A phenylalanine on a loop of the target, a DUF2922 domain-containing protein from Lysinibacillus, sits where the first helix and the tail of a 76-residue minibinder meet. Nearby, a short binder strand pairs with a target strand. Every structure and outcome here comes from computation, with no binding measured in the laboratory.

Target sequence: MTQILELQFETTMGKTAIVTIDAPKPAITASDIQQVMQTIITGNVFEVKTGAFVAIKGARIINRQVSTFEFGTV

Starting binder: SRLAALAALLSLFSPEDPDIRAARRALRRALRARSRRNRRRFRRFYREIRRLVSRRLGVRVDDDDDDDLLFREPDD

Predicted complex (target, then binder):
């Protein structure tokens, strides 16, 4: 079972950059995410090949669960 | 500021994570170095934050699934 937070930004060249955060803390709210993403944009701390982050496009939490079945009969 | 952005990013991780704890210590030290106008210490601690945080992030861009996330140089 794994949880990943995706932060989706628009870049200067109009592309979407997705920053993934592995094992985010529990109980993150949409307001928390939005405020953090805006602060990242305002701080201009990151850049990708398509430019700096200029707008929020979205965010999502992805939960993945894998069940494995093994059939060990003689 | 870039330090404010890094502080905000760190708030999304568990505070118990060893890398995050170390990054927050480096962040506090970077803030102190900046207030004392110690550029050498500031750059040292900023690089430490960058190293610790970059291990915990992935990035992809719509046209290309393989991209580099660059930390811009500190604003002071």
């Amino acid at each position: 079972m794994t949880q990943i937070l995706e932060l989706q930004f628009e870049t200067t060249m109009g592309k979407t950059a997705i920053v993934t955060i592995d094992a985010p803390k529990p109980a993150i709210t949409a307001s928390d995410i939005q405020q953090v993403m805006q602060t990242i944009i305002t701080g201009n701390v990151f850049e990708v090949k398509t430019g700096a982050f200029v707008a929020i496009k979205g965010a999502r939490i992805i939960n993945r669960q894998v069940s494995t079945f093994e059939f060990g009969t003689v | 500021s870039r330090l404010a952005a890094l502080a905000a990013l760190l708030s999304l991780f568990s505070p118990e994570d060893p890398d995050i704890r170390a990054a927050r210590r480096a962040l506090r030290r970077a803030l102190r170095a900046r207030s004392r106008r110690n550029r050498r210490r500031f750059r040292r601690f900023y690089r430490e934050i960058r190293r610790l945080v970059s291990r915990r992030l992935g990035v992809r861009v719509d046209d290309d699934d393989d991209d580099d996330l660059l930390f811009r140089e500190p604003d002071d």

That phenylalanine is target F46. Substitutions always refer to the binder, and each round is compared with the incumbent, the best design so far.

## Round 1: F13V/Y46E

Predicted affinity is lower with F13V/Y46E. The smaller valine in the loop after the first helix keeps target I21 and adds A23, while glutamate in the third helix gives up the tyrosine's faint contact with target V45. Losing either aromatic ring could be responsible.

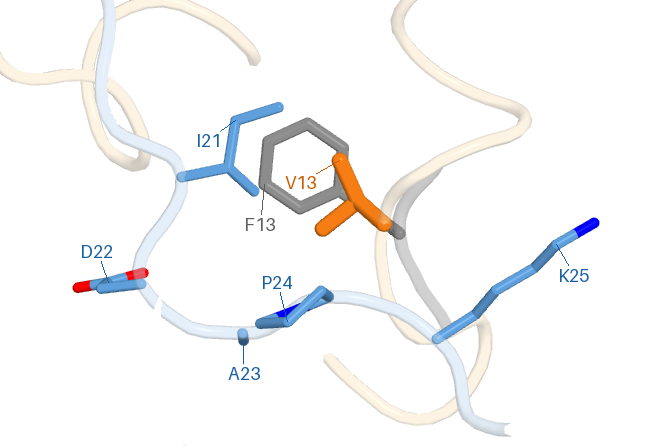
F13V beside target I21 and A23, with the old side chain gray, the new one orange and target residues blue. The close-ups each come from a single predicted structure, whose polar contacts are dashed; the text goes by what most predictions agree on, which may be fewer bonds.

## Round 2: L57Q/D62L

L57Q/D62L is predicted to be harmful. Loop residue 57 only grazes target V19 as glutamine, plausibly a poorer match for that nonpolar neighbor. Leucine at 62 reaches target I18 and keeps backbone pairing with T16, but loses the aspartate's additional hydrogen bond.

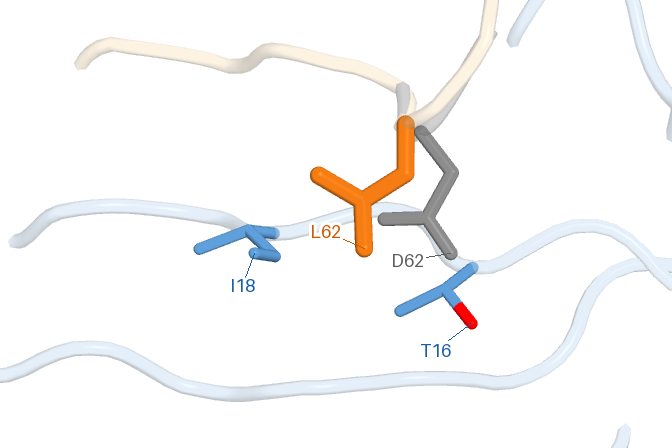
D62L with target T16 and I18.

## Round 3: L9D/D62E

Computed binding goes down with L9D/D62E. In the first helix, leucine rests against target I40 and F46, which aspartate hardly reaches. Glutamate at 62 still holds target T16, so placing a charge in a hydrophobic patch is the likelier cost.

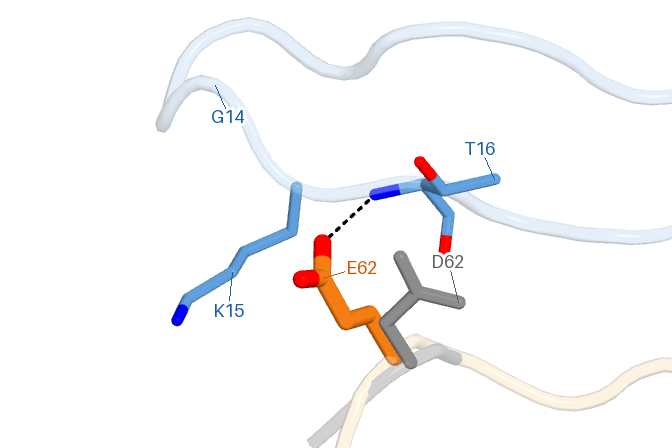
D62E with target G14, K15 and T16.

## Round 4: L9V/L31I/R50V

L9V/L31I/R50V is computed to be favorable and becomes the incumbent. Valine preserves the hydrophobic contact with target I40 and F46, while positions 31 and 50, in the second and third helices, remain off the interface. Binder R56 gains a salt bridge to target D22, but no single substitution can take the credit.

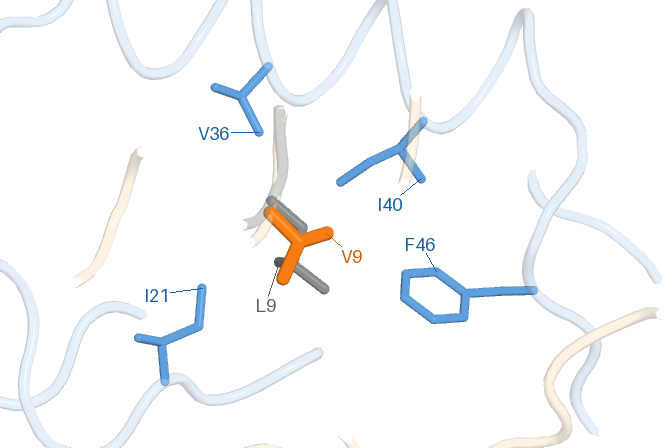
L9V among target I21, V36, I40 and F46.

## Round 5: V61D/L70R

V61D/L70R is predicted to be harmless, but the incumbent stays. Strand residue 61 trades packing against target A17, V48, K49 and T50 for a salt bridge to K49, and binder D62 loses its pairing with target T16. These changes may offset each other. In the tail, arginine holds target E47 as leucine does.

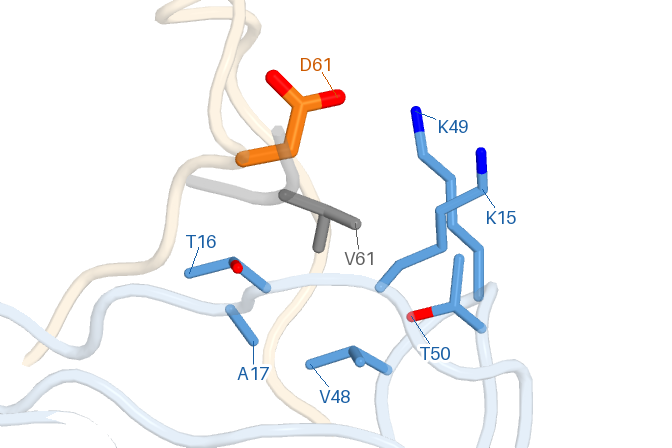
V61D near target A17, V48, K49 and T50.

## Round 6: R60A/V61I

The predicted effect of R60A/V61I is negative. The binder shifts: position 60 loses its salt bridge to target E6 and backbone pairing with I18, bonding instead to target E47, while isoleucine moves onto target F46. Binder G58 also releases target T20, suggesting that the original strand pairing has come apart.

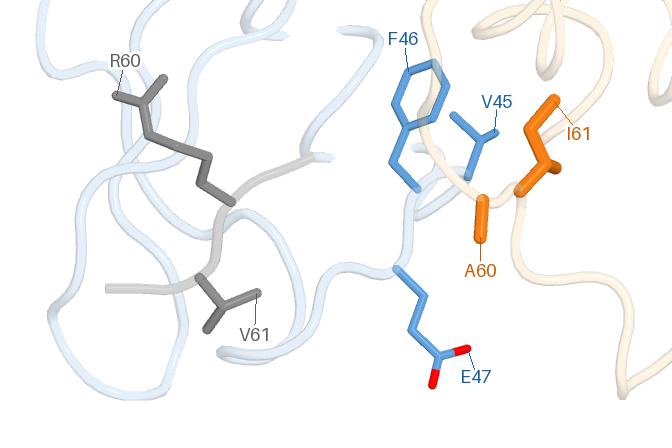
R60A/V61I near target V45, F46 and E47, with the old binder laid onto the new pose.

## Round 7: R60Y/F71M

R60Y/F71M gives lower predicted affinity. Tyrosine keeps the backbone bond to target I18 but loses the packing there and the salt bridge to E6. Methionine in the tail still meets target F46, so the missing arginine is the more visible explanation.

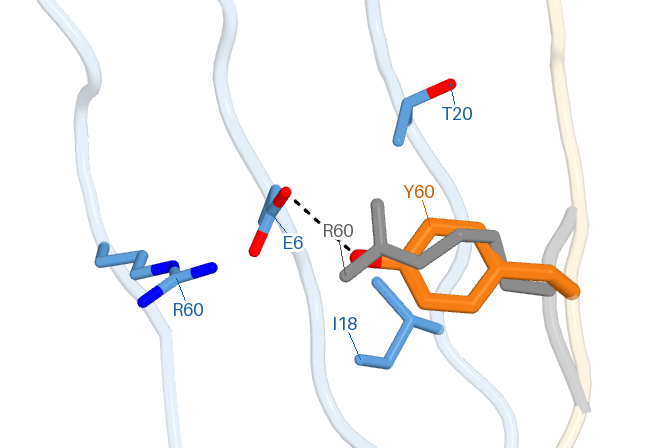
R60Y with target E6, I18, T20 and the target's own R60.

## Round 8: S11K/V61I/R72Q

With S11K/V61I/R72Q, computed binding goes down sharply. Helix residue 11 loses its hydrogen bond to target K25, and tail residue 72 lets go of target N44, V45 and E47. The binder shifts, carrying isoleucine onto target V45 and F46. Both designs containing V61I move, which casts suspicion on it without isolating it.

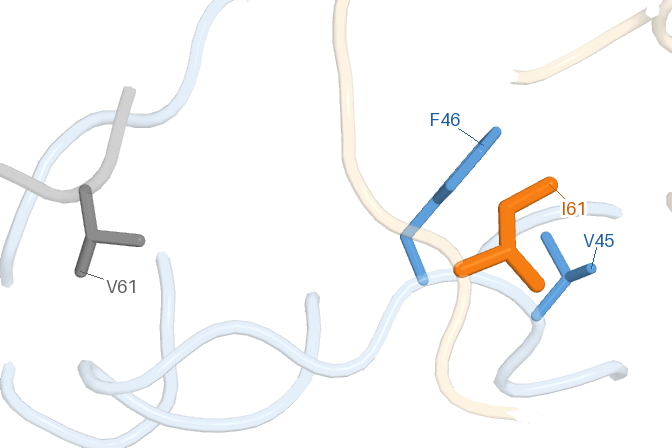
V61I near target V45 and F46, with the old binder laid onto the new pose.

## Round 9: S14P/L70I

Predicted affinity is higher with S14P/L70I, and both substitutions join the incumbent. Where serine only brushes the target, proline settles against its P24 and K25, and may also stiffen the binder loop. Isoleucine keeps the backbone bond and packing with target E47, against which binder R72 now also rests. Either substitution could contribute.

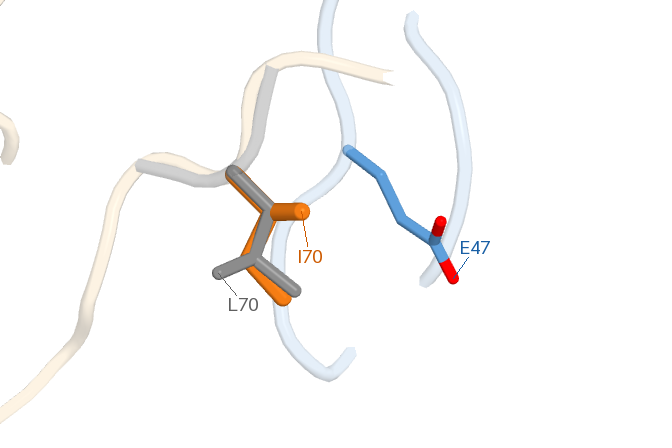
L70I beside target E47.

## Round 10: A5L/L6F

A5L/L6F is computed to be unfavorable. In the first helix, leucine at 5 extends beyond target V45 to I40, G43 and F46, but phenylalanine at 6 scarcely meets V45. Binder R2 loses its hydrogen bond to target N44, so the extra bulk may disturb how the helix sits.

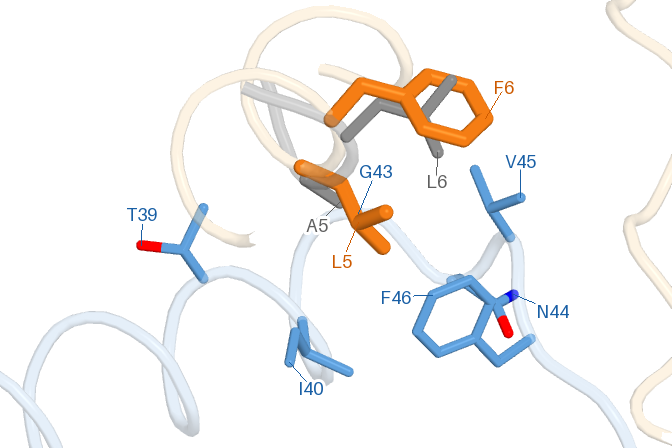
A5L/L6F facing target I40, G43, V45 and F46.

## Round 11: D68P/F71W

D68P/F71W has a negative predicted effect. Proline stays at the fringe of the interface, like the aspartate it replaces. Tryptophan keeps target F46 and adds V45, while binder L6 loses that valine, perhaps because tail and helix compete for space.

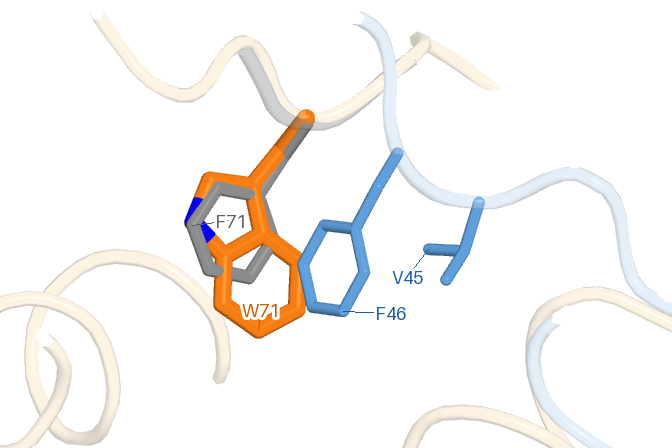
F71W against target V45 and F46.

## Round 12: A8K/I70Q/R72Q

A8K/I70Q/R72Q is predicted to be harmful. Lysine retains the helix contacts with target V36 and T39. Both glutamines keep their backbone bonds but stop packing against target E47, and the salt bridge from 72 becomes a hydrogen bond. A looser hold on that glutamate may explain the result.

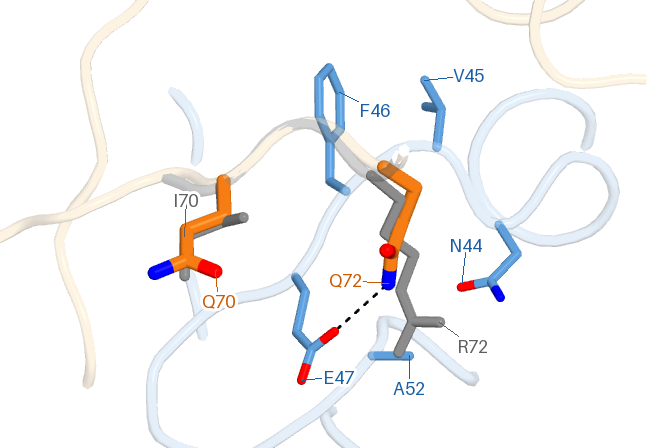
I70Q/R72Q along target N44, V45, F46 and E47.

## Round 13: D68N/I70P

Computed binding goes down for D68N/I70P. Asparagine makes no lasting contact, and proline leans on target F46 instead of E47, though a backbone bond to E47 remains. Binder V9 and L69 both lose target F46, suggesting that the stiffer tail disrupts packing around the ring.

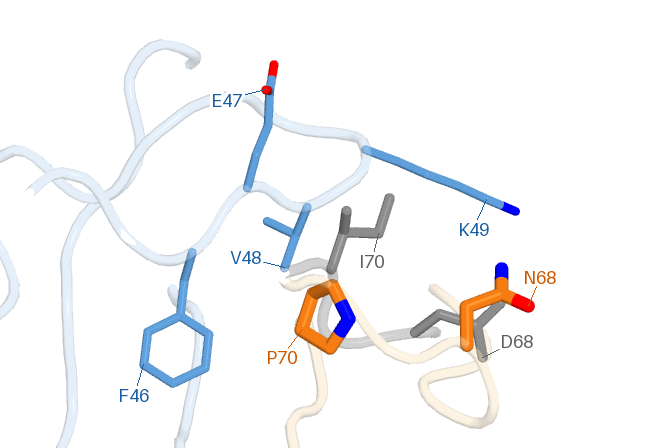
D68N/I70P near target F46, E47, V48 and K49.

## Round 14: S11A/L69M

S11A/L69M lowers predicted affinity. Alanine preserves the backbone hydrogen bond to target K25. Methionine keeps target F46 but exchanges F53 for V19, and binder R72 loses its packing against target E47. Leucine may fit the aromatic pair better than a flexible methionine does.

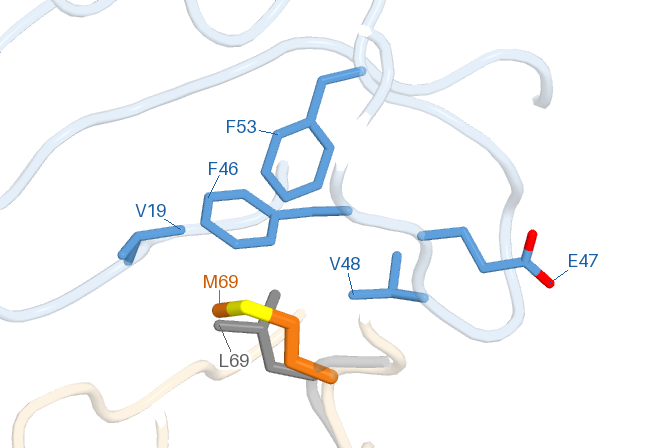
L69M among target V19, F46 and F53.

## Round 15: A8Q/V59I/L69F

The predicted effect is negative for A8Q/V59I/L69F. Glutamine keeps target V36 and T39, and strand residue 59, previously marginal, now engages target V19, F46 and F53. However, position 69 loses target F53, and binder V9 and L57 lose target F46. The larger side chains may displace their neighbors.

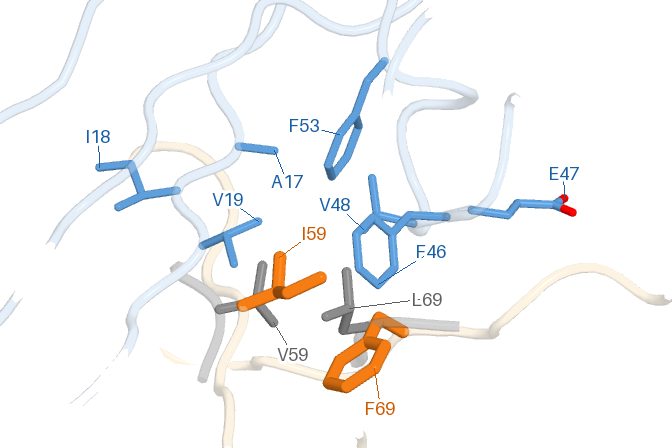
V59I/L69F with target V19, F46 and F53.

## Round 16: A4V/D62P

Predicted affinity is about unchanged with A4V/D62P, so the incumbent stays. Helix position 4 only skims target T39 either way. Proline, lacking an amide hydrogen, still touches target T16 but loses the hydrogen bonds there and the contact with K15. Those interactions appear dispensable in this design.

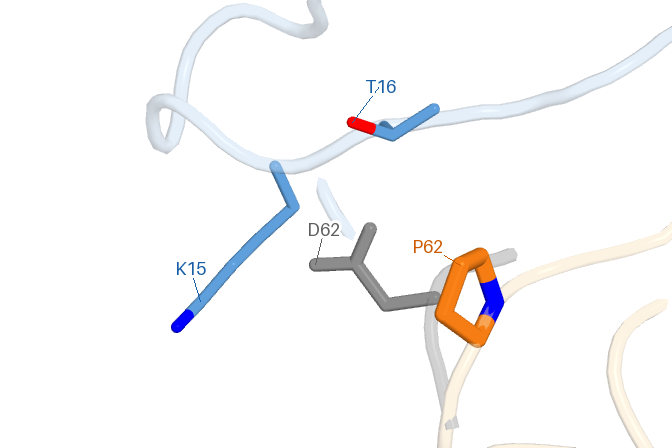
D62P beside target K15 and T16.

## Round 17: S1N/Y46R/R60K

S1N/Y46R/R60K is computed to be strongly unfavorable. Position 1 remains marginal, and arginine at 46 loses the light contact with target V45. Despite its positive charge, lysine at 60 keeps only the backbone bond to target I18, losing the packing and the E6 salt bridge. Arginine's reach and shape may matter, though the other substitutions could share the cost.

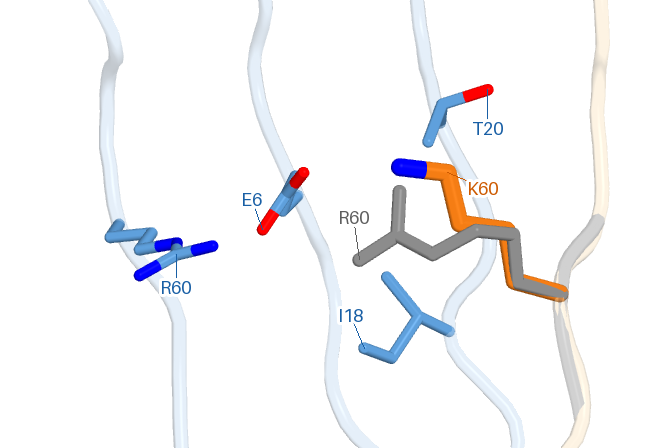
R60K with target E6, I18, T20 and R60.

## What the target wants

The best design carries L9V/L31I/R50V and S14P/L70I. Its predicted affinity is far higher than that of the start, and its interface is modelled with confidence.

Final binder: SRLAALAAVLSLFPPEDPDIRAARRALRRAIRARSRRNRRRFRRFYREIVRLVSRRLGVRVDDDDDDDLIFREPDD

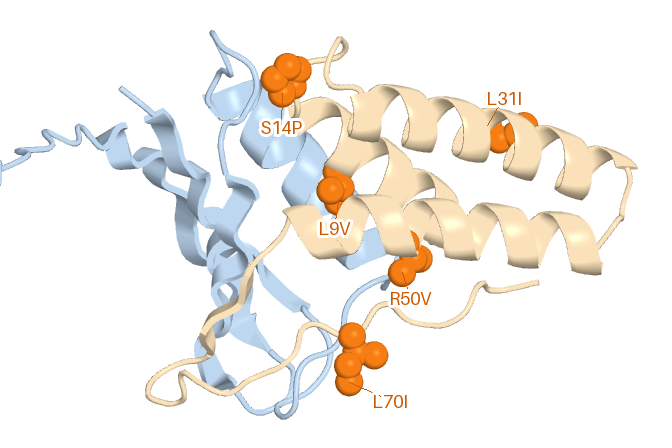
The final complex, with the target pale blue, the binder pale orange and side chains that differ from the start as orange spheres.

The predictions favor closely fitted hydrophobic side chains around target F46, supplied by binder V9, L57, L69 and F71. Binder A5 and L6 cover target V45, while L12, F13 and P14 extend the interface across target I21, P24 and K25. Designs with aspartate at 9, glutamine at 57 or extra bulk around target F46 fare worse, even when they add contacts.

At the polar edges, the predictions favor arginines at binder positions 60 and 72, forming salt bridges to target E6 and E47 respectively. They also favor backbone pairing from binder 58 and 60 to target T20 and I18, and from binder 70 and 72 to target E47 and V45, with a side chain at 70 that lies against E47. Binder positions 61 and 62 tolerate some change, but isoleucine at 61 and replacement of either arginine are best avoided. Because every round combines substitutions, these preferences for individual positions remain inferences.